Side-chain edits in a minibinder against a peptidase A2 domain

A tyrosine on a short helix, beside the edge of a beta strand, marked the site studied here. The target was a peptidase A2 domain-containing protein from the Patescibacteria group, and the binder was a 76-residue miniprotein. Every structure and every judgment of binding below came from computation, with nothing measured by experiment.

Target sequence: MEFPYLQKDGQGFPVIQVTLHARSKEITVQALVDSGASFSVFRPEIAEYLGIQIERGKQVYLTGIGGRILGYMHKVSVTAGEKTFRCKIVFSKEFTVSFNLLGRDNFFMPFVVSFFEREKKTVLAAYEKL

Starting binder: MKSKKGYYRTFNYVEFKAKDSKGRPVRIRALKLKNGNFFVIVTYPKGKALFLPVTKKEVKELMKKNGVSFKEVFEN

In the starting model, binder residues 47 to 51, on the fourth strand, paired through backbone hydrogen bonds with target E26 and T28. The binder's second and third strands lay against target R43, E45 and Y49, while its N35 and N37 reached the target loop carrying T96 and S98. Each round edited the parent sequence, meaning the best design up to that point. Residues belong to the binder unless marked as the target's.

In round 1, L33D produced much tighter predicted binding. The leucine, on the second strand, had simply rested against target R43. Aspartate kept that contact and added a salt bridge, which probably outweighed both the nearby negative charge of target E45 and the hydrogen bonds lost by N35, N37 and G47. This variant became the parent sequence.

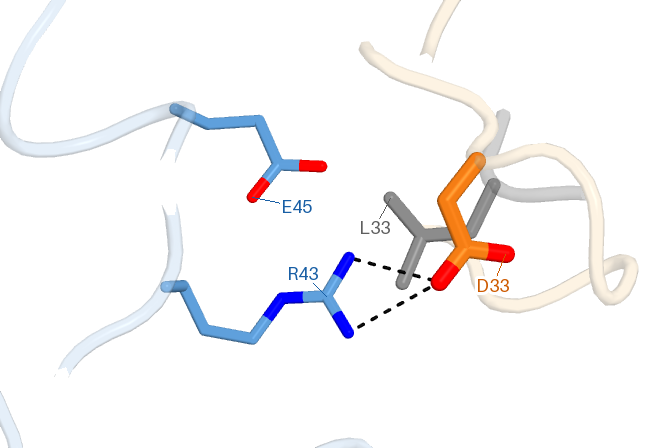
L33D is shown with target R43 and E45, the old side chain in gray, the new one in orange and target residues in blue. Dashes in these pictures mark polar contacts in a single prediction; the discussion ignores those that don't recur across predictions.

Round 2 tried A49F, and modelled engagement of the target fell sharply. Alanine had fitted against target I27 and Y49 while its backbone bonded to the target strand. Phenylalanine gave no reliable bound structure, suggesting that the ring lacked room. The edit was discarded.

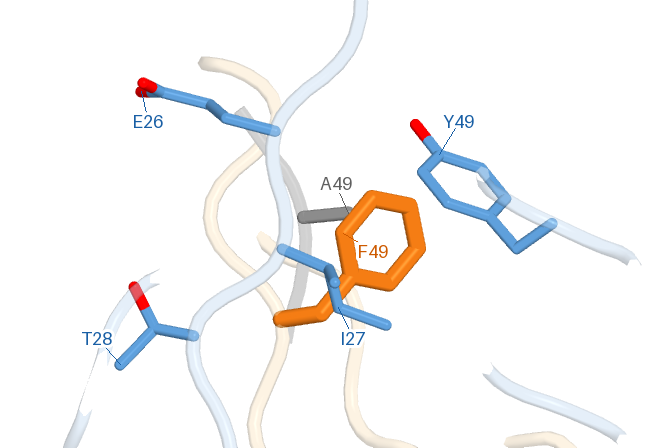
A49F is shown with target E26, I27, T28 and Y49.

With G47M in round 3, the target was expected to find the binder an essentially unchanged partner. Glycine had only grazed the target. Methionine leaned on target K25 and made backbone hydrogen bonds to target E26 and Y49, but these additions brought no clear benefit, and the parent sequence stood.

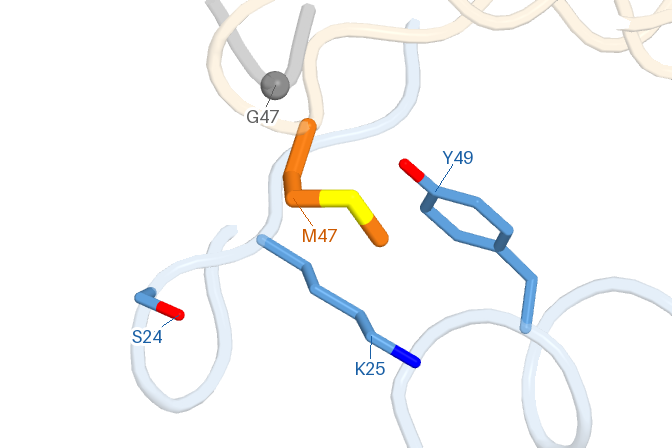
G47M is shown with target S24, K25 and Y49.

For R29H in round 4, the computed result was weaker binding. The second-strand arginine had brushed target E48 and Y49, whereas histidine made no lasting contact. R9 gained a salt bridge to target E48, and I41 lost target I27. A positive charge may have suited the acidic helix, though the contacts did not settle this. Arginine stayed.

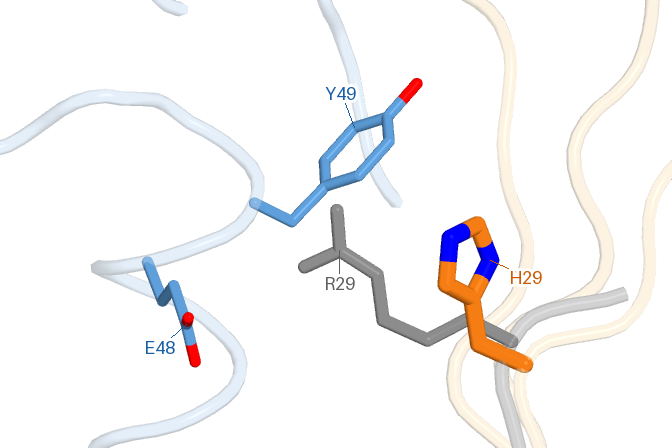
R29H is shown with target E48 and Y49.

For the round 5 binder, carrying R29P and L31P, predicted association was strongly disfavored relative to the parent sequence. Position 29 lost its faint contact, and P31 only skimmed target R43 and E45, where leucine had packed against the glutamate. Proline lacks a backbone amide hydrogen, so the pair plausibly distorted the second strand. Neither was kept.

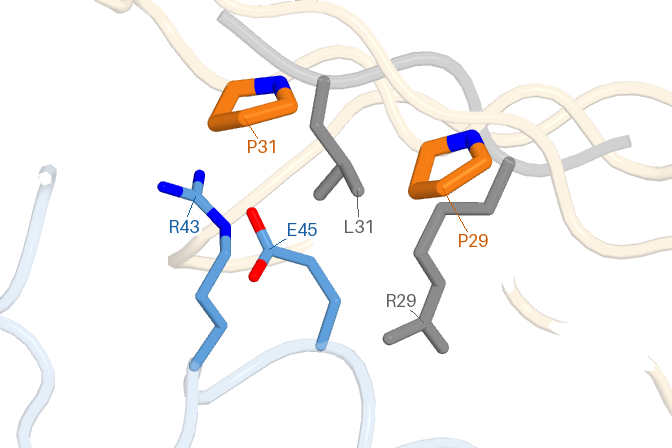
L31P and R29P are shown with target R43 and E45, the old binder laid onto the new pose.

Round 6, F39H with F51H, was flagged as a possible draw in predicted affinity. H39, on the third strand, touched target R43 and S98 as phenylalanine had. H51 retained packing on target I27, V29, E45 and I46, lost target R43, and hydrogen-bonded to the glutamate. Hydrogen bonds to the target loop also appeared, yet with no net gain the parent sequence stood.

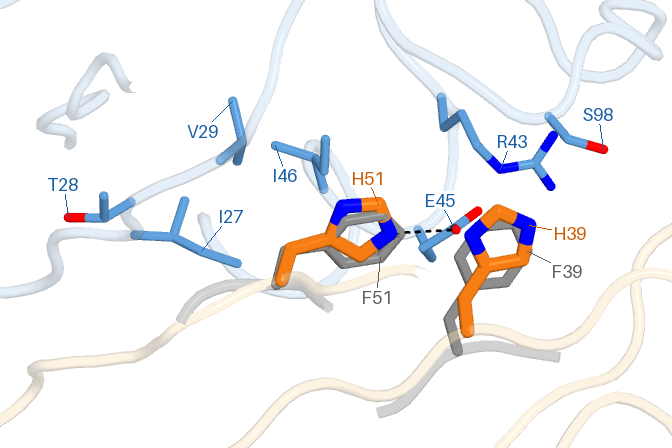
F51H and F39H are shown with target I27, T28, V29, R43, E45, I46 and S98.

In round 7, F39L and P53S produced weaker predicted binding. Leucine kept target R43 but exchanged target S98 for E45. On the fourth strand, serine hydrogen-bonded to target S98, where proline had only grazed target Q30. Y8, F11 and I41 all lost packing, perhaps costing more than the new bonds repaid. Both edits were dropped.

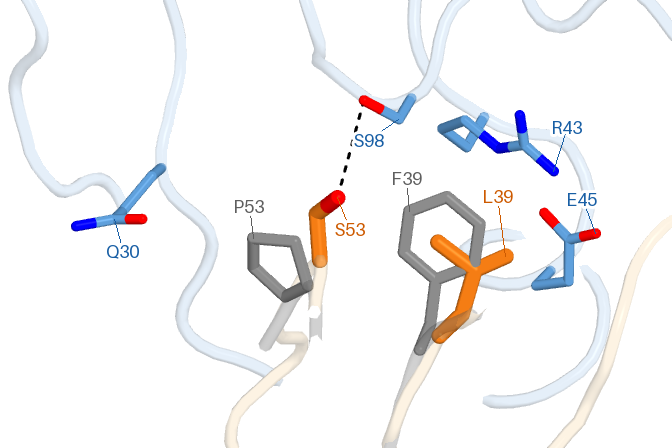
F39L and P53S are shown with target Q30, R43, E45 and S98.

Round 8 combined Y8N and R29K, and modelled engagement was comparable to that of the parent sequence, which was retained. The loop tyrosine had packed against and hydrogen-bonded to target E48, while neither new residue held a stable contact. That tyrosine therefore seemed dispensable, and lysine may have preserved a useful charge that histidine had not.

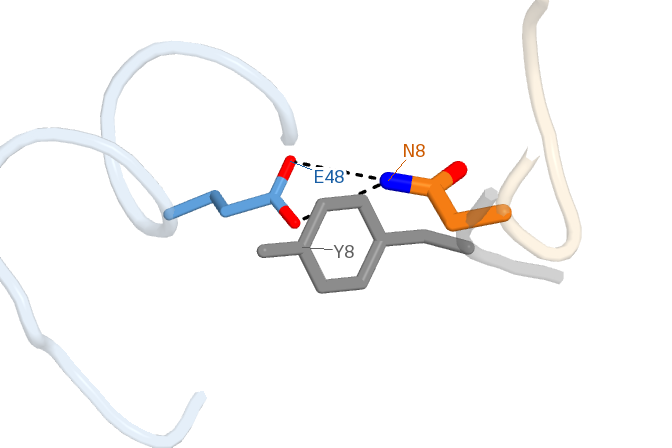
Y8N is shown with target E48.

Given Y8K and D33M in round 9, the binder was expected to be a far looser partner. Lysine let go of target E48, and methionine touched target R43 without a salt bridge. F39 also lost that arginine. Since removing Y8 had been tolerated in round 8, the missing bridge was the likelier cause, although neither edit was isolated. Both were discarded.

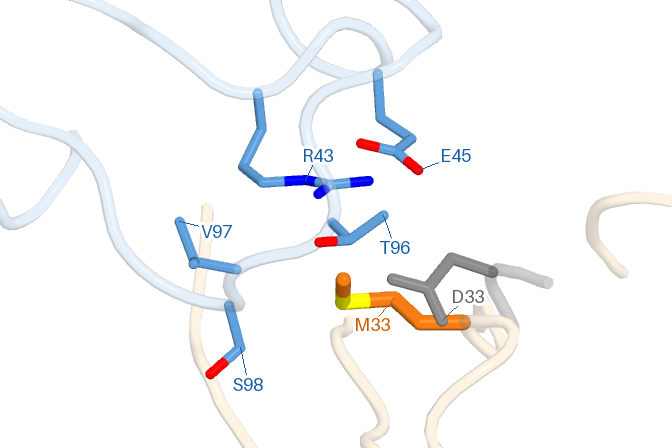
D33M is shown with target R43, E45, T96, V97 and S98.

For I41Y with A49H in round 10, the computed result was much weaker binding. I41, on the third strand, and A49 had both packed against target I27 and Y49. With both enlarged, the binder could not be placed with confidence, plausibly because that shared space was overfilled. The parent sequence stood.

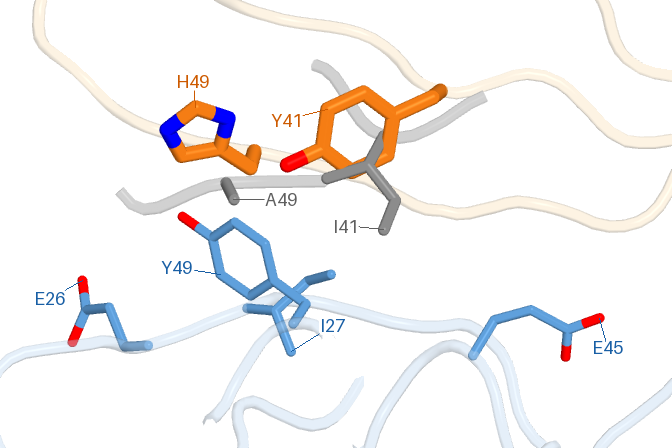
A49H and I41Y are shown with target E26, I27, E45 and Y49.

For the round 11 binder, carrying L31R and D33E, predicted association was disfavored. Arginine replaced leucine's packing on target E45 with a salt bridge, and glutamate still bridged to target R43 but no longer packed against it. Y8, F11 and F39 lost packing too. Matching charges apparently could not make up for a poorer fit, and neither edit was kept.

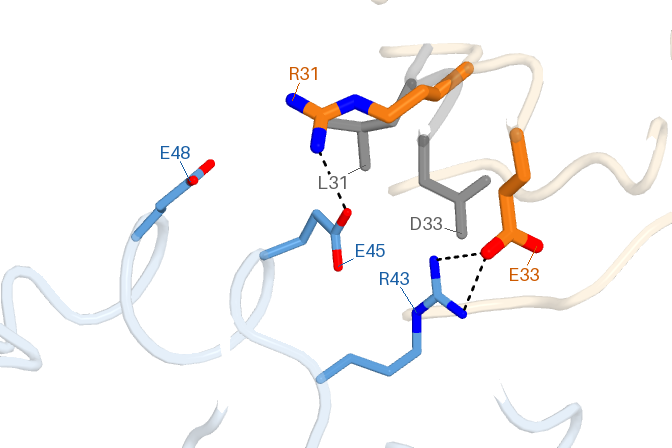
D33E and L31R are shown with target R43, E45 and E48.

Round 12, L31K with A49H, was flagged for a large predicted loss of affinity. Leucine had rested on target E45 and alanine on target I27 and Y49, but the variant gave no dependable complex to compare. Crowding at position 49 would fit the earlier rounds, though lysine may have contributed. Both edits were dropped.

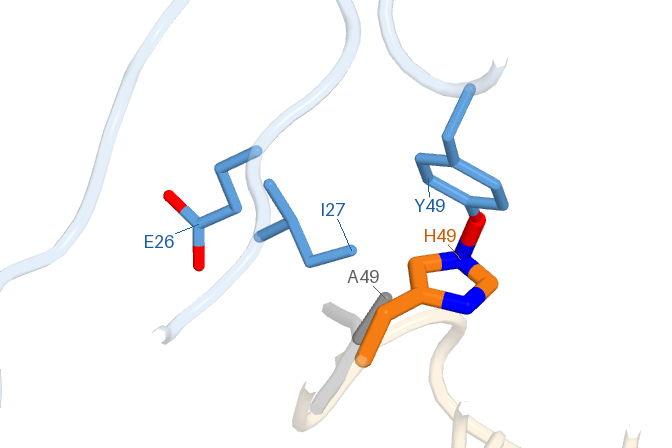
A49H is shown with target E26, I27 and Y49.

In round 13, N37D and A49T produced much weaker predicted binding. Position 37, on the third strand, lost its contact with target S98. Threonine still packed against target I27 and Y49, but its backbone bond to target E26 disappeared, as did K48's packing there. Even a small branched side chain may have pried the strands apart, although the aspartate could share the blame. Neither was kept.

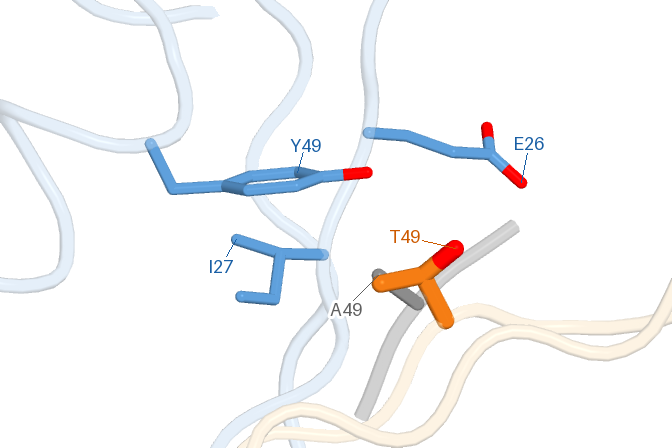
A49T is shown with target E26, I27 and Y49.

Round 14 paired Y8E with F51H, and modelled engagement improved. Glutamate only grazed target E48, which tyrosine had held. Histidine preserved the strand pairing and most of phenylalanine's packing while hydrogen-bonding to target E45, as might suit a polar ring lying between nonpolar side chains and an acid. F11 gained target P44, and G47 regained its backbone bond to target E26. Credit could not be divided between the edits, and both entered the parent sequence.

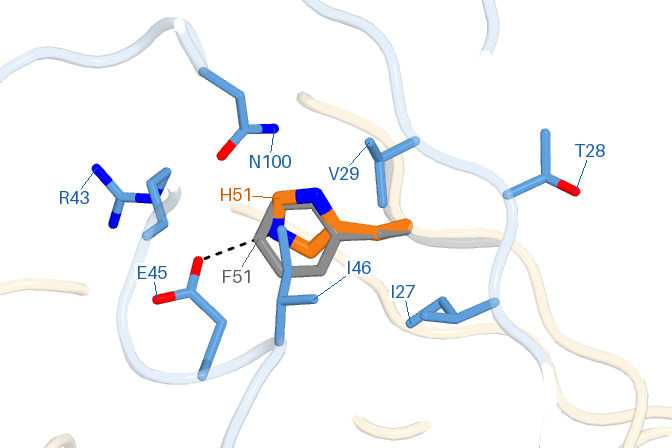
F51H is shown with target I27, T28, V29, R43, E45, I46 and N100.

With D33E and I41Y in round 15, the target was expected to find the binder a far looser partner. Glutamate again kept the bridge to target R43 without the packing, and sat near the like charge of target E45. Tyrosine kept target I27 but traded target Y49 for E45, while F11, L31 and H51 each lost packing. Either larger side chain could have disturbed the fit, and both were discarded.

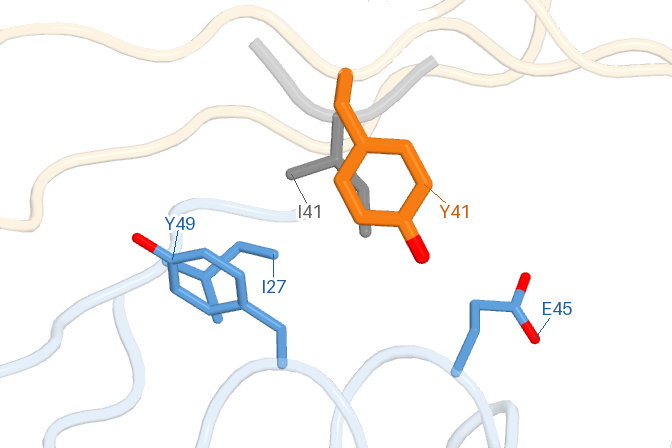
I41Y is shown with target I27, E45 and Y49.

For N35A with T43I in round 16, the computed result was tighter binding. In the binder loop, alanine packed on target T96 in place of asparagine's hydrogen bond to its backbone. On the third strand, isoleucine settled against target Y49, which threonine had scarcely reached, and G47's backbone bonded to the same tyrosine. Better nonpolar cover of the ring was a plausible reason, but neither edit was tested alone. Both joined the parent sequence.

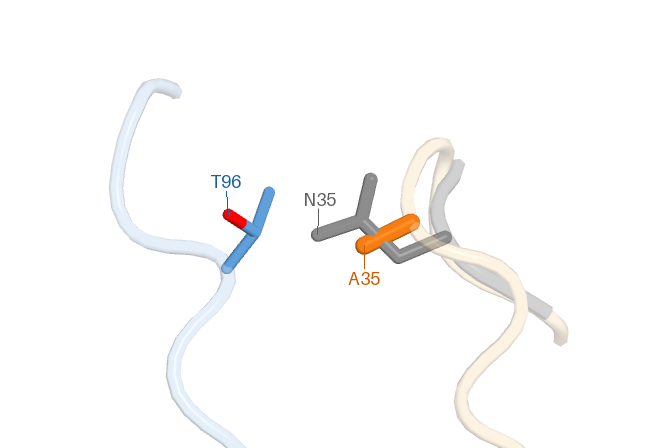
N35A is shown with target T96.

For the round 17 binder, carrying A49W, predicted association was strongly disfavored. Tryptophan kept target I27 and the backbone bond to target T28, but lost alanine's contacts with target E26 and Y49. I41 came off target I27 and I43 off target Y49, as though the bulky ring had wedged the surfaces apart. Alanine stayed.

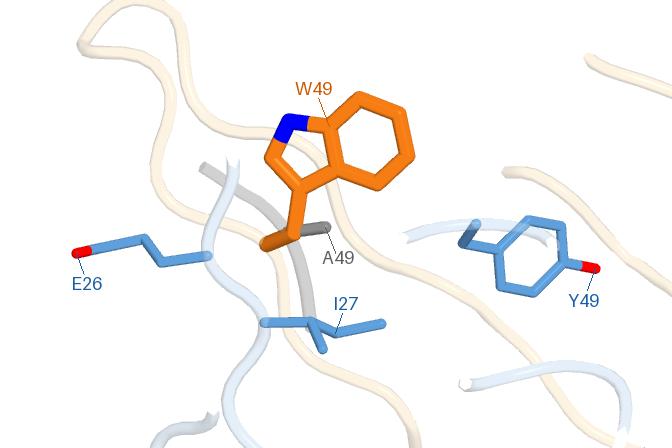
A49W is shown with target E26, I27 and Y49.

Round 18, G47F with H51E, was flagged for a large predicted loss of affinity. Phenylalanine kept glycine's backbone bonds and added packing on target K25. Glutamate gave up histidine's contacts with target E45 for a salt bridge to target R43 and a hydrogen bond to target N100, while A35, F39 and I41 lost packing. An acid may have been poorly suited to this partly nonpolar spot, though the ring at 47 was not ruled out. Neither edit was kept.

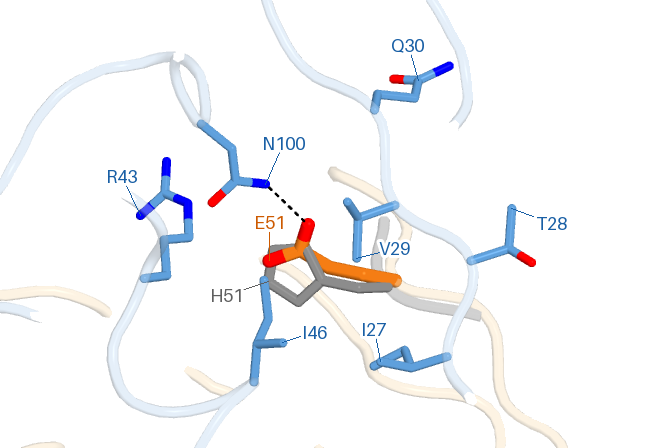
H51E is shown with target I27, T28, V29, Q30, R43, I46 and N100.

The best design overall came from round 16. It carried Y8E, L33D, N35A, T43I and F51H, had a confidently modelled interface, and was predicted to bind far better than the start.

Final binder: MKSKKGYERTFNYVEFKAKDSKGRPVRIRALKDKAGNFFVIVIYPKGKALHLPVTKKEVKELMKKNGVSFKEVFEN

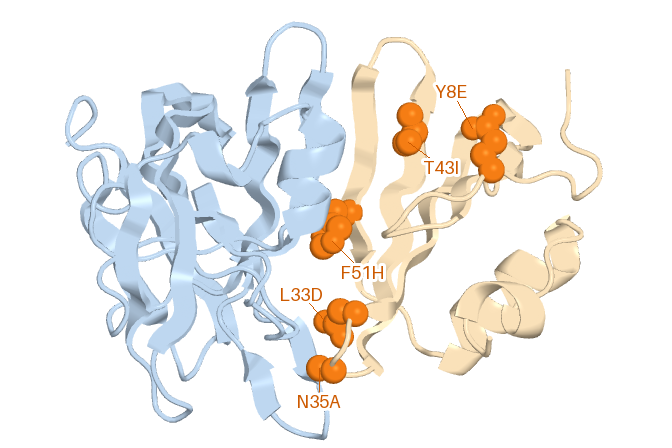
The final complex is shown with the target in pale blue, the binder in pale orange and side chains that differ from the start as orange spheres.

Against this target, the predictions favored a binder strand at positions 47 to 51 paired with target E26 and T28, with a small alanine at 49. They also favored aspartate at 33 facing target R43, the only edit that gave a gain by itself. Around these, the best design placed isoleucines at 41 and 43 against target Y49, leucine at 31 on target E45, an aromatic ring at 39 over target R43 and S98, alanine at 35 on target T96, and histidine at 51 to combine packing with a hydrogen bond. Support for those choices came only from paired edits. Positions 8 and 47 tolerated some change, and 29 seemed to prefer a positive charge.

The predictions disfavored every larger residue tried at 49, and variants with a nonpolar residue or glutamate at 33, tyrosine at 41, glutamate at 51 or prolines in the second strand. New salt bridges did not rescue variants that lost the surrounding packing.